Side-chain variants of a nanobody designed against a PilZ domain-containing protein

The nanobody covered a largely hydrophobic surface, made of strands and adjoining loops and including two glutamates, on a PilZ domain-containing protein from Gammaproteobacteria. All structures and binding effects described here were computed rather than measured.

Target sequence: MNEQRKHPRTELALEVKISHQAMASVVLLTRDISESGVFVVTDGTVLPSVGSVVEGQVQGEMEDPPLVRMEVVRVEPDGVGLRFLTDD

Starting nanobody sequence: EVQLVESGGGVVQPGGSLRLSCAASGFTLGSYPTYWYRQAAGIERELIAAILSSGRIHYVDSVKGRFTISRDNSENTMYLQMNSLRAEDTGLYYCATLDVWSLIDNNLYWGQGTLVTVSS

The predicted pose of the binder on its target:
């Protein structure tokens, strides 16, 4: 099953605050988003390694935007692929 | 209900300029991230410019230095000033906005588009 059939990616620029206990929080810009994950542009910012769990929060004027837990699944020179973790 | 109406498209020669407008109703433009996309025949829509929730402006590389996005909150209208137009800028131009509650549950709202044709 390929991602285009299940979770197509949309080019979409959003500011997302990425948090993890081992680093200072950082606001990064998304390049694309799907229902299963997001690619963020790091441009030299170091995120935790593949397999680490981070939290993301869309930045804006919305009251209490939800925290989204994500796993680092791929590191590229220009950014990082993150997979959403659904929590029951 | 959210509505977005694009206008200002037309036929222009290479090197020319056009200014597109996106009139919004049913929401306040300054409260949400807003975008310009374009779609050439046979190609998926591509993001070209954005005003983000923070007010930060983002352009893709192909339009940097030629296009300028702006917003007039008193008119609830977003603009795209397009200068130095090229044949490859031909396409249907859409404005869009995002109801941003979370990364997972986001929806884009679209206008109907306005056609820009760059030809001699």
């Amino acid at each position: 099953m390929n991602e285009q059939r299940k979770h197509p990616r949309t080019e979409l620029a959003l500011e997302v605050k990425i948090s993890h206990q081992a680093m200072a929080s950082v606001v990064l810009l998304t390049r694309d988003i799907s229902e299963s994950g997001v690619f963020v542009v790091t441009d030299g910012t170091v995120l935790p390694s593949v397999g680490s769990v981070v939290e993301g929060q869309v930045q804006g004027e919305m009251e209490d935007p939800p925290l989204v837990r994500m796993e680092v699944v791929r590191v590229e020179p220009d950014g990082v692929g993150l997979r959403f973790l659904t929590d029951d | 209900e959210v509505q977005l109406v694009e206008s200002g498209g037309g036929v222009v020669q290479p090197g020319g300029s056009l200014r597109l407008s996106c009139a919004a109703s049913g929401f306040t433009l300054g409260s949400y991230p807003t975008y310009w996309y374009r779609q050439a025949a046979g190609i998926e829509r591509e993001l070209i410019a954005a005003i983000l929730s923070s007010g930060r402006i983002h352009y893709v590389d192909s339009v940097k230095g030629r296009f300028t996005i702006s917003r007039d909150n008193s008119e609830n209208t977003m603009y795209l000033q397009m200068n130095s137009l090229r044949a490859e800028d031909t396409g249907l131009y859409y404005c869009a906005t995002l109801d941003v509650w979370s990364l997972i549950d986001n929806n884009l709202y679209w206008g109907q588009g306005t056609l820009v044709t760059v030809s001699s």

Residues were numbered sequentially along each chain, not by an antibody scheme. In the starting model, binder Y35 in CDR1 hydrogen-bonded to the backbone of target A13, and framework residues Y37 and L47 bonded to target E11. In CDR2, S54 and R56 made polar contacts with target E15, while CDR3 lay against nonpolar side chains. Each variant was built on, and compared with, the best design so far, termed the template. All edits were in the binder.

Y35F+S102E was predicted to bind far worse than the starting template. Y35 had rested against target L12 and A13, and S102 against target P66, but the variant could not be placed reliably. Either the loss of a hydrogen-bonding hydroxyl or a new charge beside a nonpolar surface could have been responsible.

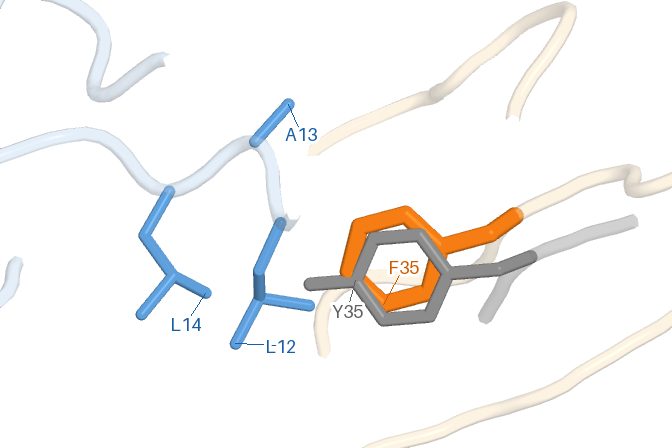
Y35F is shown with the old side chain in gray, the new one in orange and target L12, A13 and L14 in blue. The close-ups each come from a single predicted structure, whose polar contacts are dashed; only those that persist from model to model count as bonds in the text.

Y35F+L103Y ranked far lower, and its binding mode was uncertain. L103 had occupied a hydrophobic pocket formed by target V16, V58, V68, M70 and F84. A larger, more polar tyrosine may have fitted poorly there, although its effect could not be separated from that of Y35F.

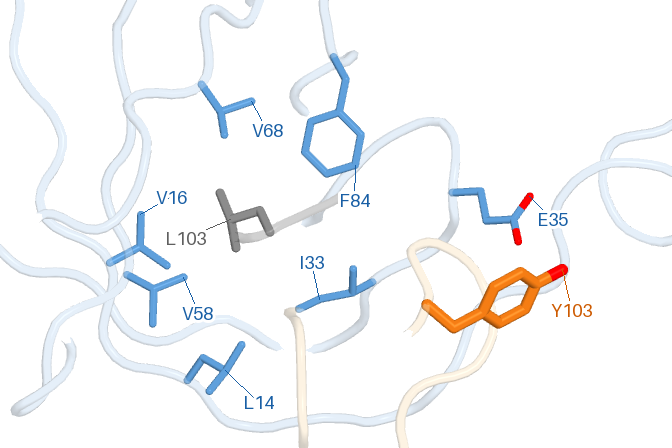
L103Y is overlaid on the template's pose, among target residues including V16, V58, V68 and F84.

Y35T+S53N was computed to be unfavorable. Threonine was probably too short to reach the backbone of target A13 as tyrosine had, while S53 had only grazed target Q59 and G60. No dependable model of the new contacts emerged, and neither edit could be blamed alone.

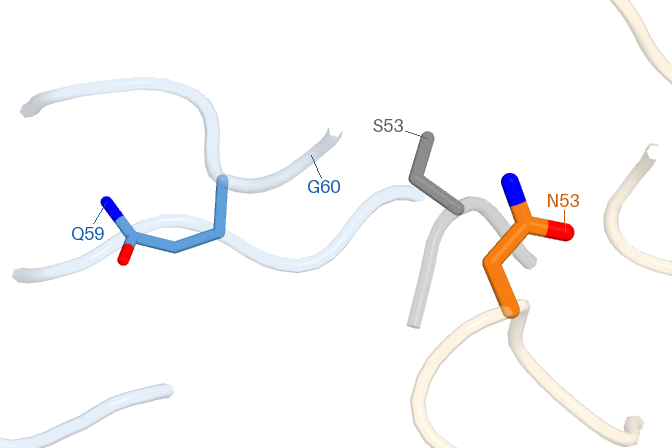
S53N is shown beside target Q59 and G60.

L52W+V100I was predicted to destabilize the complex severely. L52 had lain against target A13 and E15, and V100 against target V58. Both edits added bulk where the chains already met, so crowding was plausible, but the variant's placement was too uncertain to confirm it.

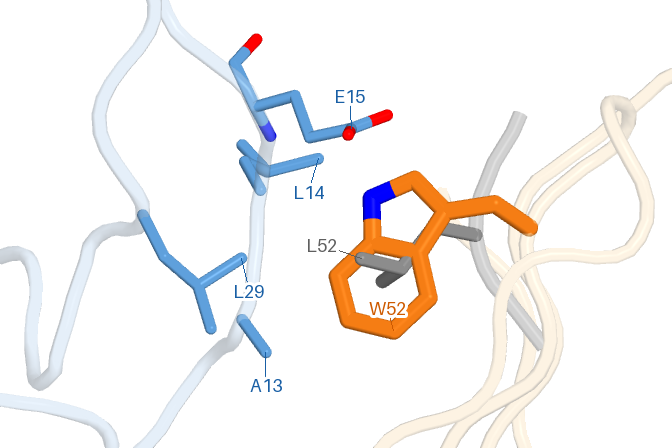
L52W is overlaid on the template's pose near target A13, L14, E15 and L29.

The single edit L108Y was predicted to be highly damaging. L108 had made only glancing contact with target T10 and L12, and the variant had no well-defined pose. The contacts did not explain so large an effect.

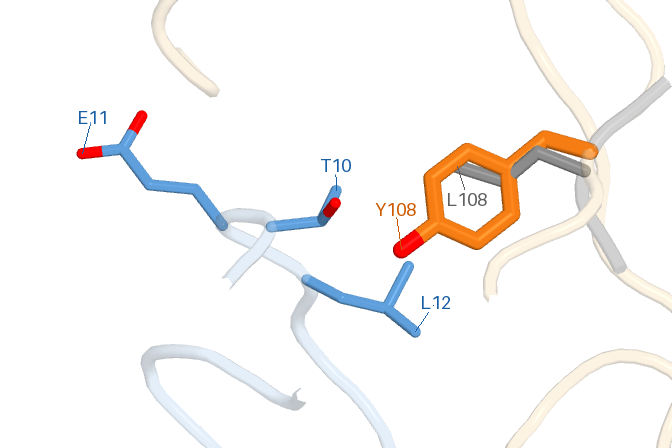
L108Y is shown with target T10, E11 and L12.

With W101M, the nanobody was predicted to bind much worse. The tryptophan had leaned on target M62, and no reliable arrangement was found for its replacement. A flexible methionine may have been a poor substitute for a broad, rigid ring.

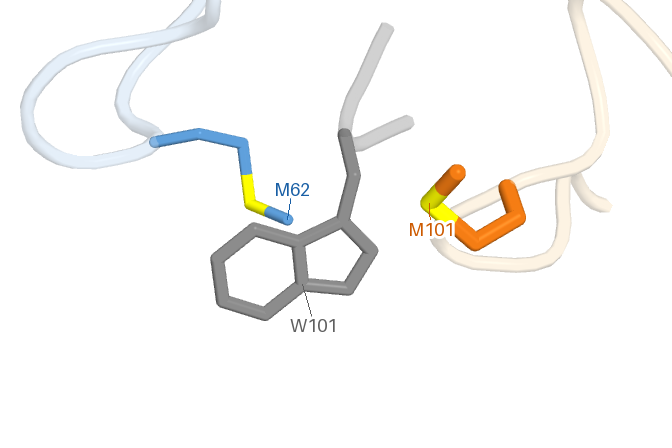
W101M is overlaid on the template's pose next to target M62.

H58Y+V100I ranked lower than the template. Binder H58 had contacted target L29, and binder V100 had contacted target V58. Enlarging either side chain may have disturbed the fit, though the new contacts could not be assigned with confidence.

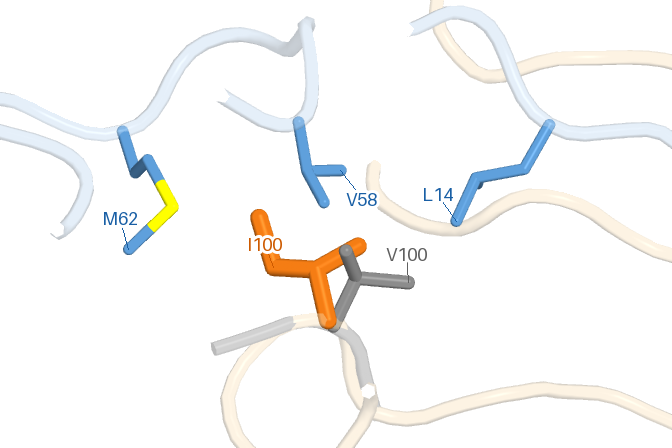
V100I is shown with target L14, V58 and M62.

P33G+V100I was computed to be strongly unfavorable and gave no trustworthy pose. Binder P33 had only brushed target L14, so glycine may have mattered more by loosening CDR1 than by removing a contact. V100I again came with another edit, leaving its own effect unresolved.

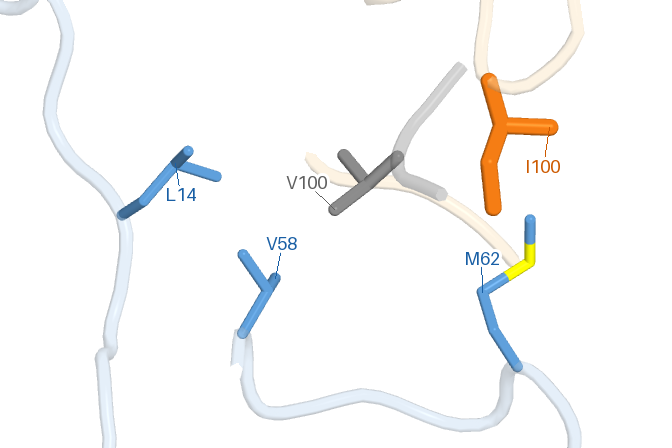
V100I is overlaid on the template's pose beside target L14, V58 and M62.

S102D alone ranked far lower. The small, neutral serine had sat against target P66, whereas the aspartate could not be positioned reliably. A carboxylate is costly to strip of water beside nonpolar residues, an explanation that would also fit the variant containing S102E.

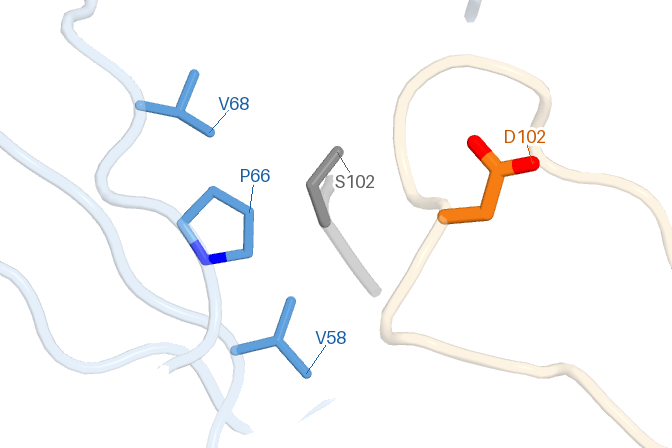
S102D is overlaid on the template's pose near target V58, P66 and V68.

V100D+I104L was predicted to bind better and became the template. D100 gave up the valine's contact with target V58 and found no lasting partner, while L104 met target V68 and F84 as isoleucine had. Elsewhere, binder W101 gained contact with target V58, and binder N106 with target L12. Leucine's different branching may have let CDR3 settle more comfortably, but this variant did not separate the two edits.

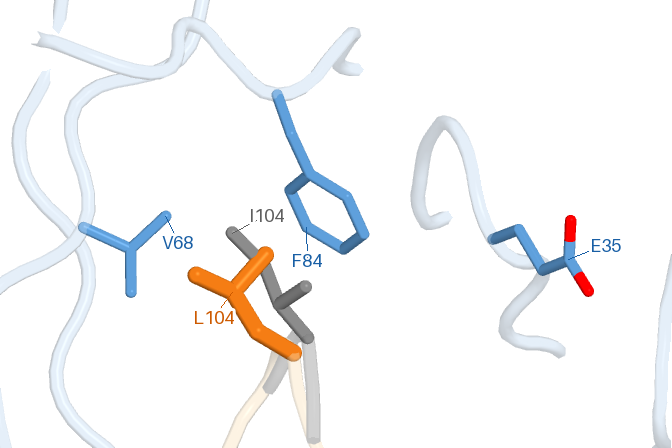
I104L is shown with target E35, V68 and F84.

W101F was predicted to be tolerated, ranking about level with the new template, and was not carried forward. Phenylalanine kept the contact with target V58 but lost target M62, and binder N106 reached target I33. Set against W101M on the earlier template, this suggested that an aromatic ring mattered more than tryptophan itself.

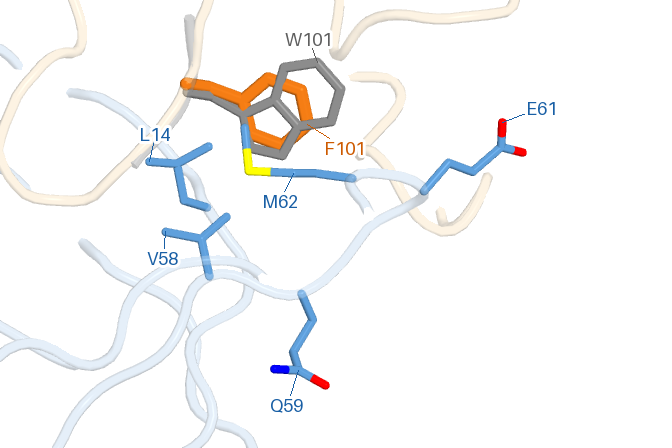
W101F is shown with target L14, V58, Q59, E61 and M62.

L108N was predicted to destabilize the complex greatly, leaving its geometry uncertain. The leucine's light touch on target T10 and L12 again offered little explanation. Together with L108Y, the result suggested a need for an aliphatic side chain, perhaps to support the shape of CDR3.

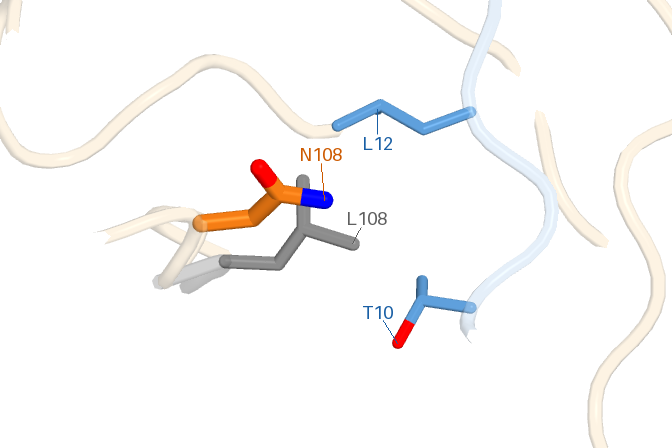
L108N is shown beside target T10 and L12.

W101Y+L103W was predicted to bind worse. Y101 preserved the contacts with target V58 and M62, and W103 stayed in the hydrophobic pocket, losing target G56 but reaching target V38. Binder N106 shifted from target L12 to I33. The bulky tryptophan may have displaced the loop, although a cost from W101Y could not be excluded.

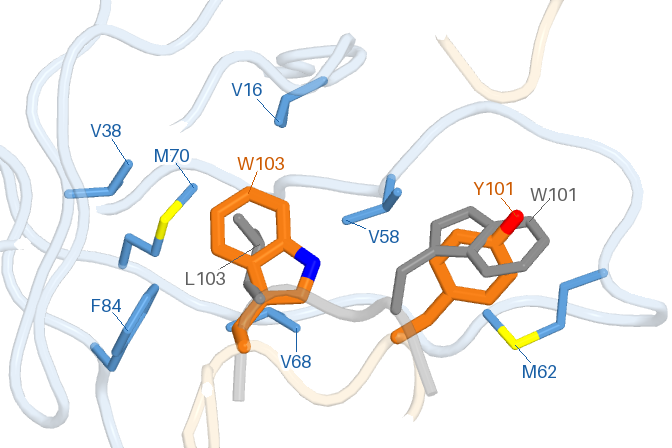
W101Y+L103W is shown with target V16, V38, V58, M62, V68, M70 and F84.

H58M+L108I ranked about the same as the template, which was retained. Methionine replaced the histidine's packing against target L29 with marginal contacts to target A13 and L29, whereas I108 sat more closely against target L12. The edits may each have been neutral or may have offset one another.

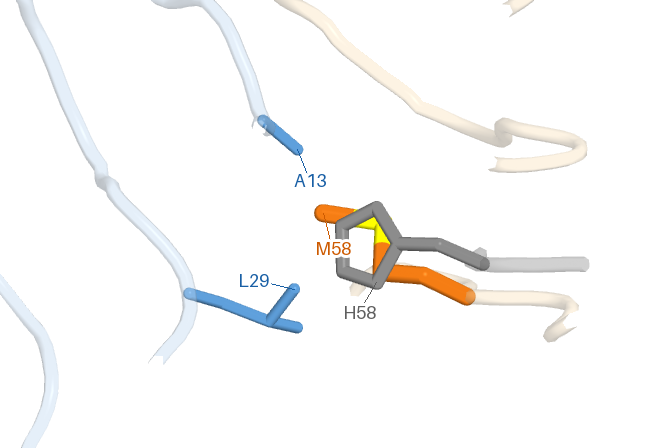
H58M is shown with target A13 and L29.

N106Y+N107K was predicted to be advantageous, and both edits entered the template. Y106 spanned target L12 and I33, where asparagine had reached only L12. Position 107 made no persistent target contact before or after. An aromatic ring covering two aliphatic side chains offered a plausible explanation, but the lysine may also have contributed.

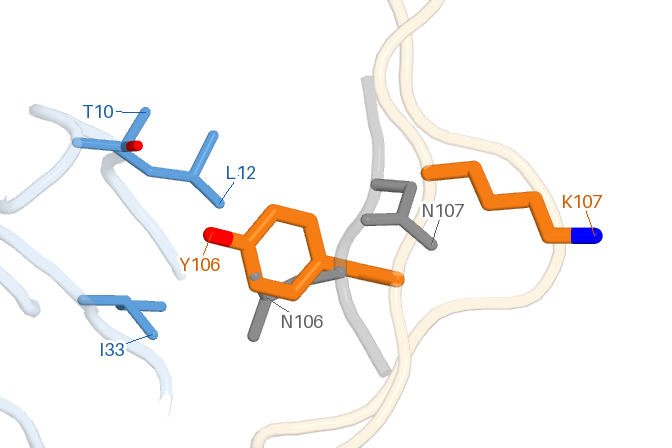
N106Y+N107K is shown with target T10, L12 and I33.

D100V, a return to the starting residue, was computed to be favorable and was adopted. Where aspartate had lacked a stable partner, valine nestled against target L14 and V58, presumably a better match for these nonpolar residues. The backbone of binder S54 also gained a hydrogen bond to target E15, and binder Y106 reached target H7. This hinted that the earlier gain from V100D+I104L had come from I104L, although the template had since changed.

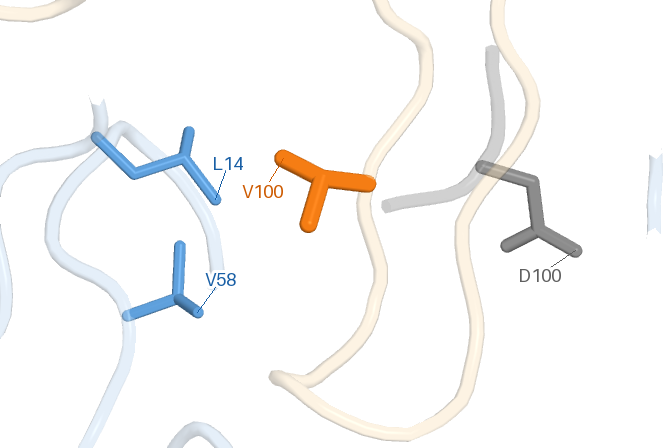
D100V is shown with target L14 and V58, with the previous binder overlaid on the new pose.

Y35F on its own was predicted to be highly damaging, and no reliable complex was obtained. Phenylalanine retained the ring that had lain against target L12 and A13 but lacked the hydroxyl that had bonded to the A13 backbone. That bond therefore appeared to be an anchor, consistent with the lower rank of every variant that replaced Y35.

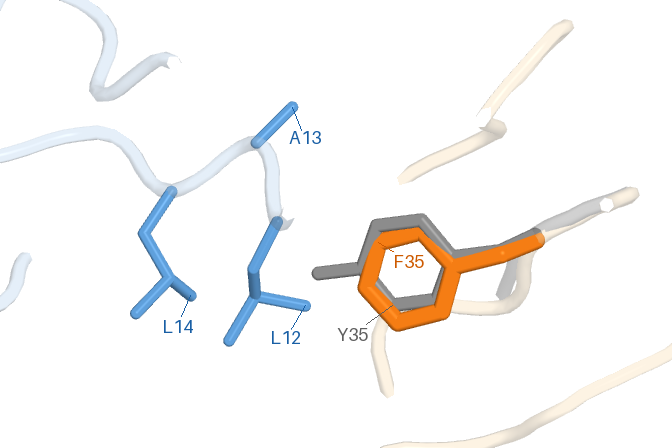
Y35F is overlaid on the template's pose beside target L12, A13 and L14.

The best design overall was the template produced by D100V. It differed from the start by I104L+N106Y+N107K, ranked far higher and had a confidently predicted interface. Its model also showed salt bridges from binder D105 to target R5 and from binder K107 to target E3.

Final nanobody sequence: EVQLVESGGGVVQPGGSLRLSCAASGFTLGSYPTYWYRQAAGIERELIAAILSSGRIHYVDSVKGRFTISRDNSENTMYLQMNSLRAEDTGLYYCATLDVWSLLDYKLYWGQGTLVTVSS

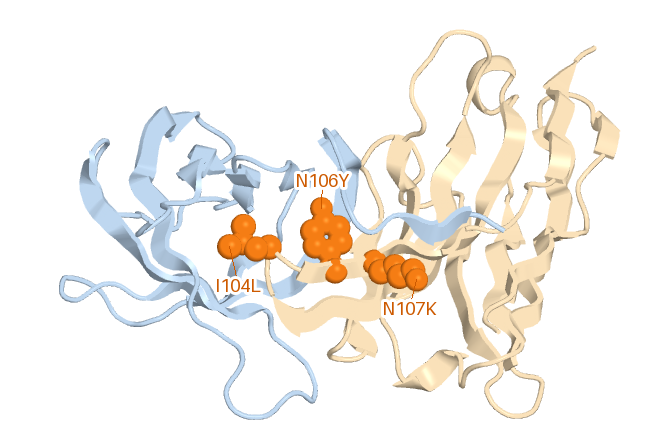
The final complex is shown with the target in pale blue, the binder in pale orange and the side chains changed from the start as orange spheres.

Against this target, the predictions favored a binder that combined hydrogen bonds along one strand with close hydrophobic packing by CDR3. Binder position 35 needed tyrosine, whose hydroxyl reached the backbone of target A13, alongside bonds from binder Y37 and L47 to target E11 and from binder S54 to target E15. In CDR3, the favored pattern was valine at 100 against target L14 and V58, an aromatic ring at 101, a small neutral serine at 102, and leucines at 103 and 104 on the patch around target V68 and F84. Tyrosine at 106, over target L12 and I33, and lysine at 107 were favored as a pair, and position 108 suited leucine or, apparently, isoleucine.

The clearest things to avoid in the binder were removal of the hydroxyl at 35, aspartate at 100 or 102, methionine at 101, and tyrosine or asparagine at 108. Large aromatics at 52 or 103, tyrosine at 58, glycine at 33 and isoleucine at 100 appeared only in lower-ranked pairs of edits, so the predictions argued against them less firmly.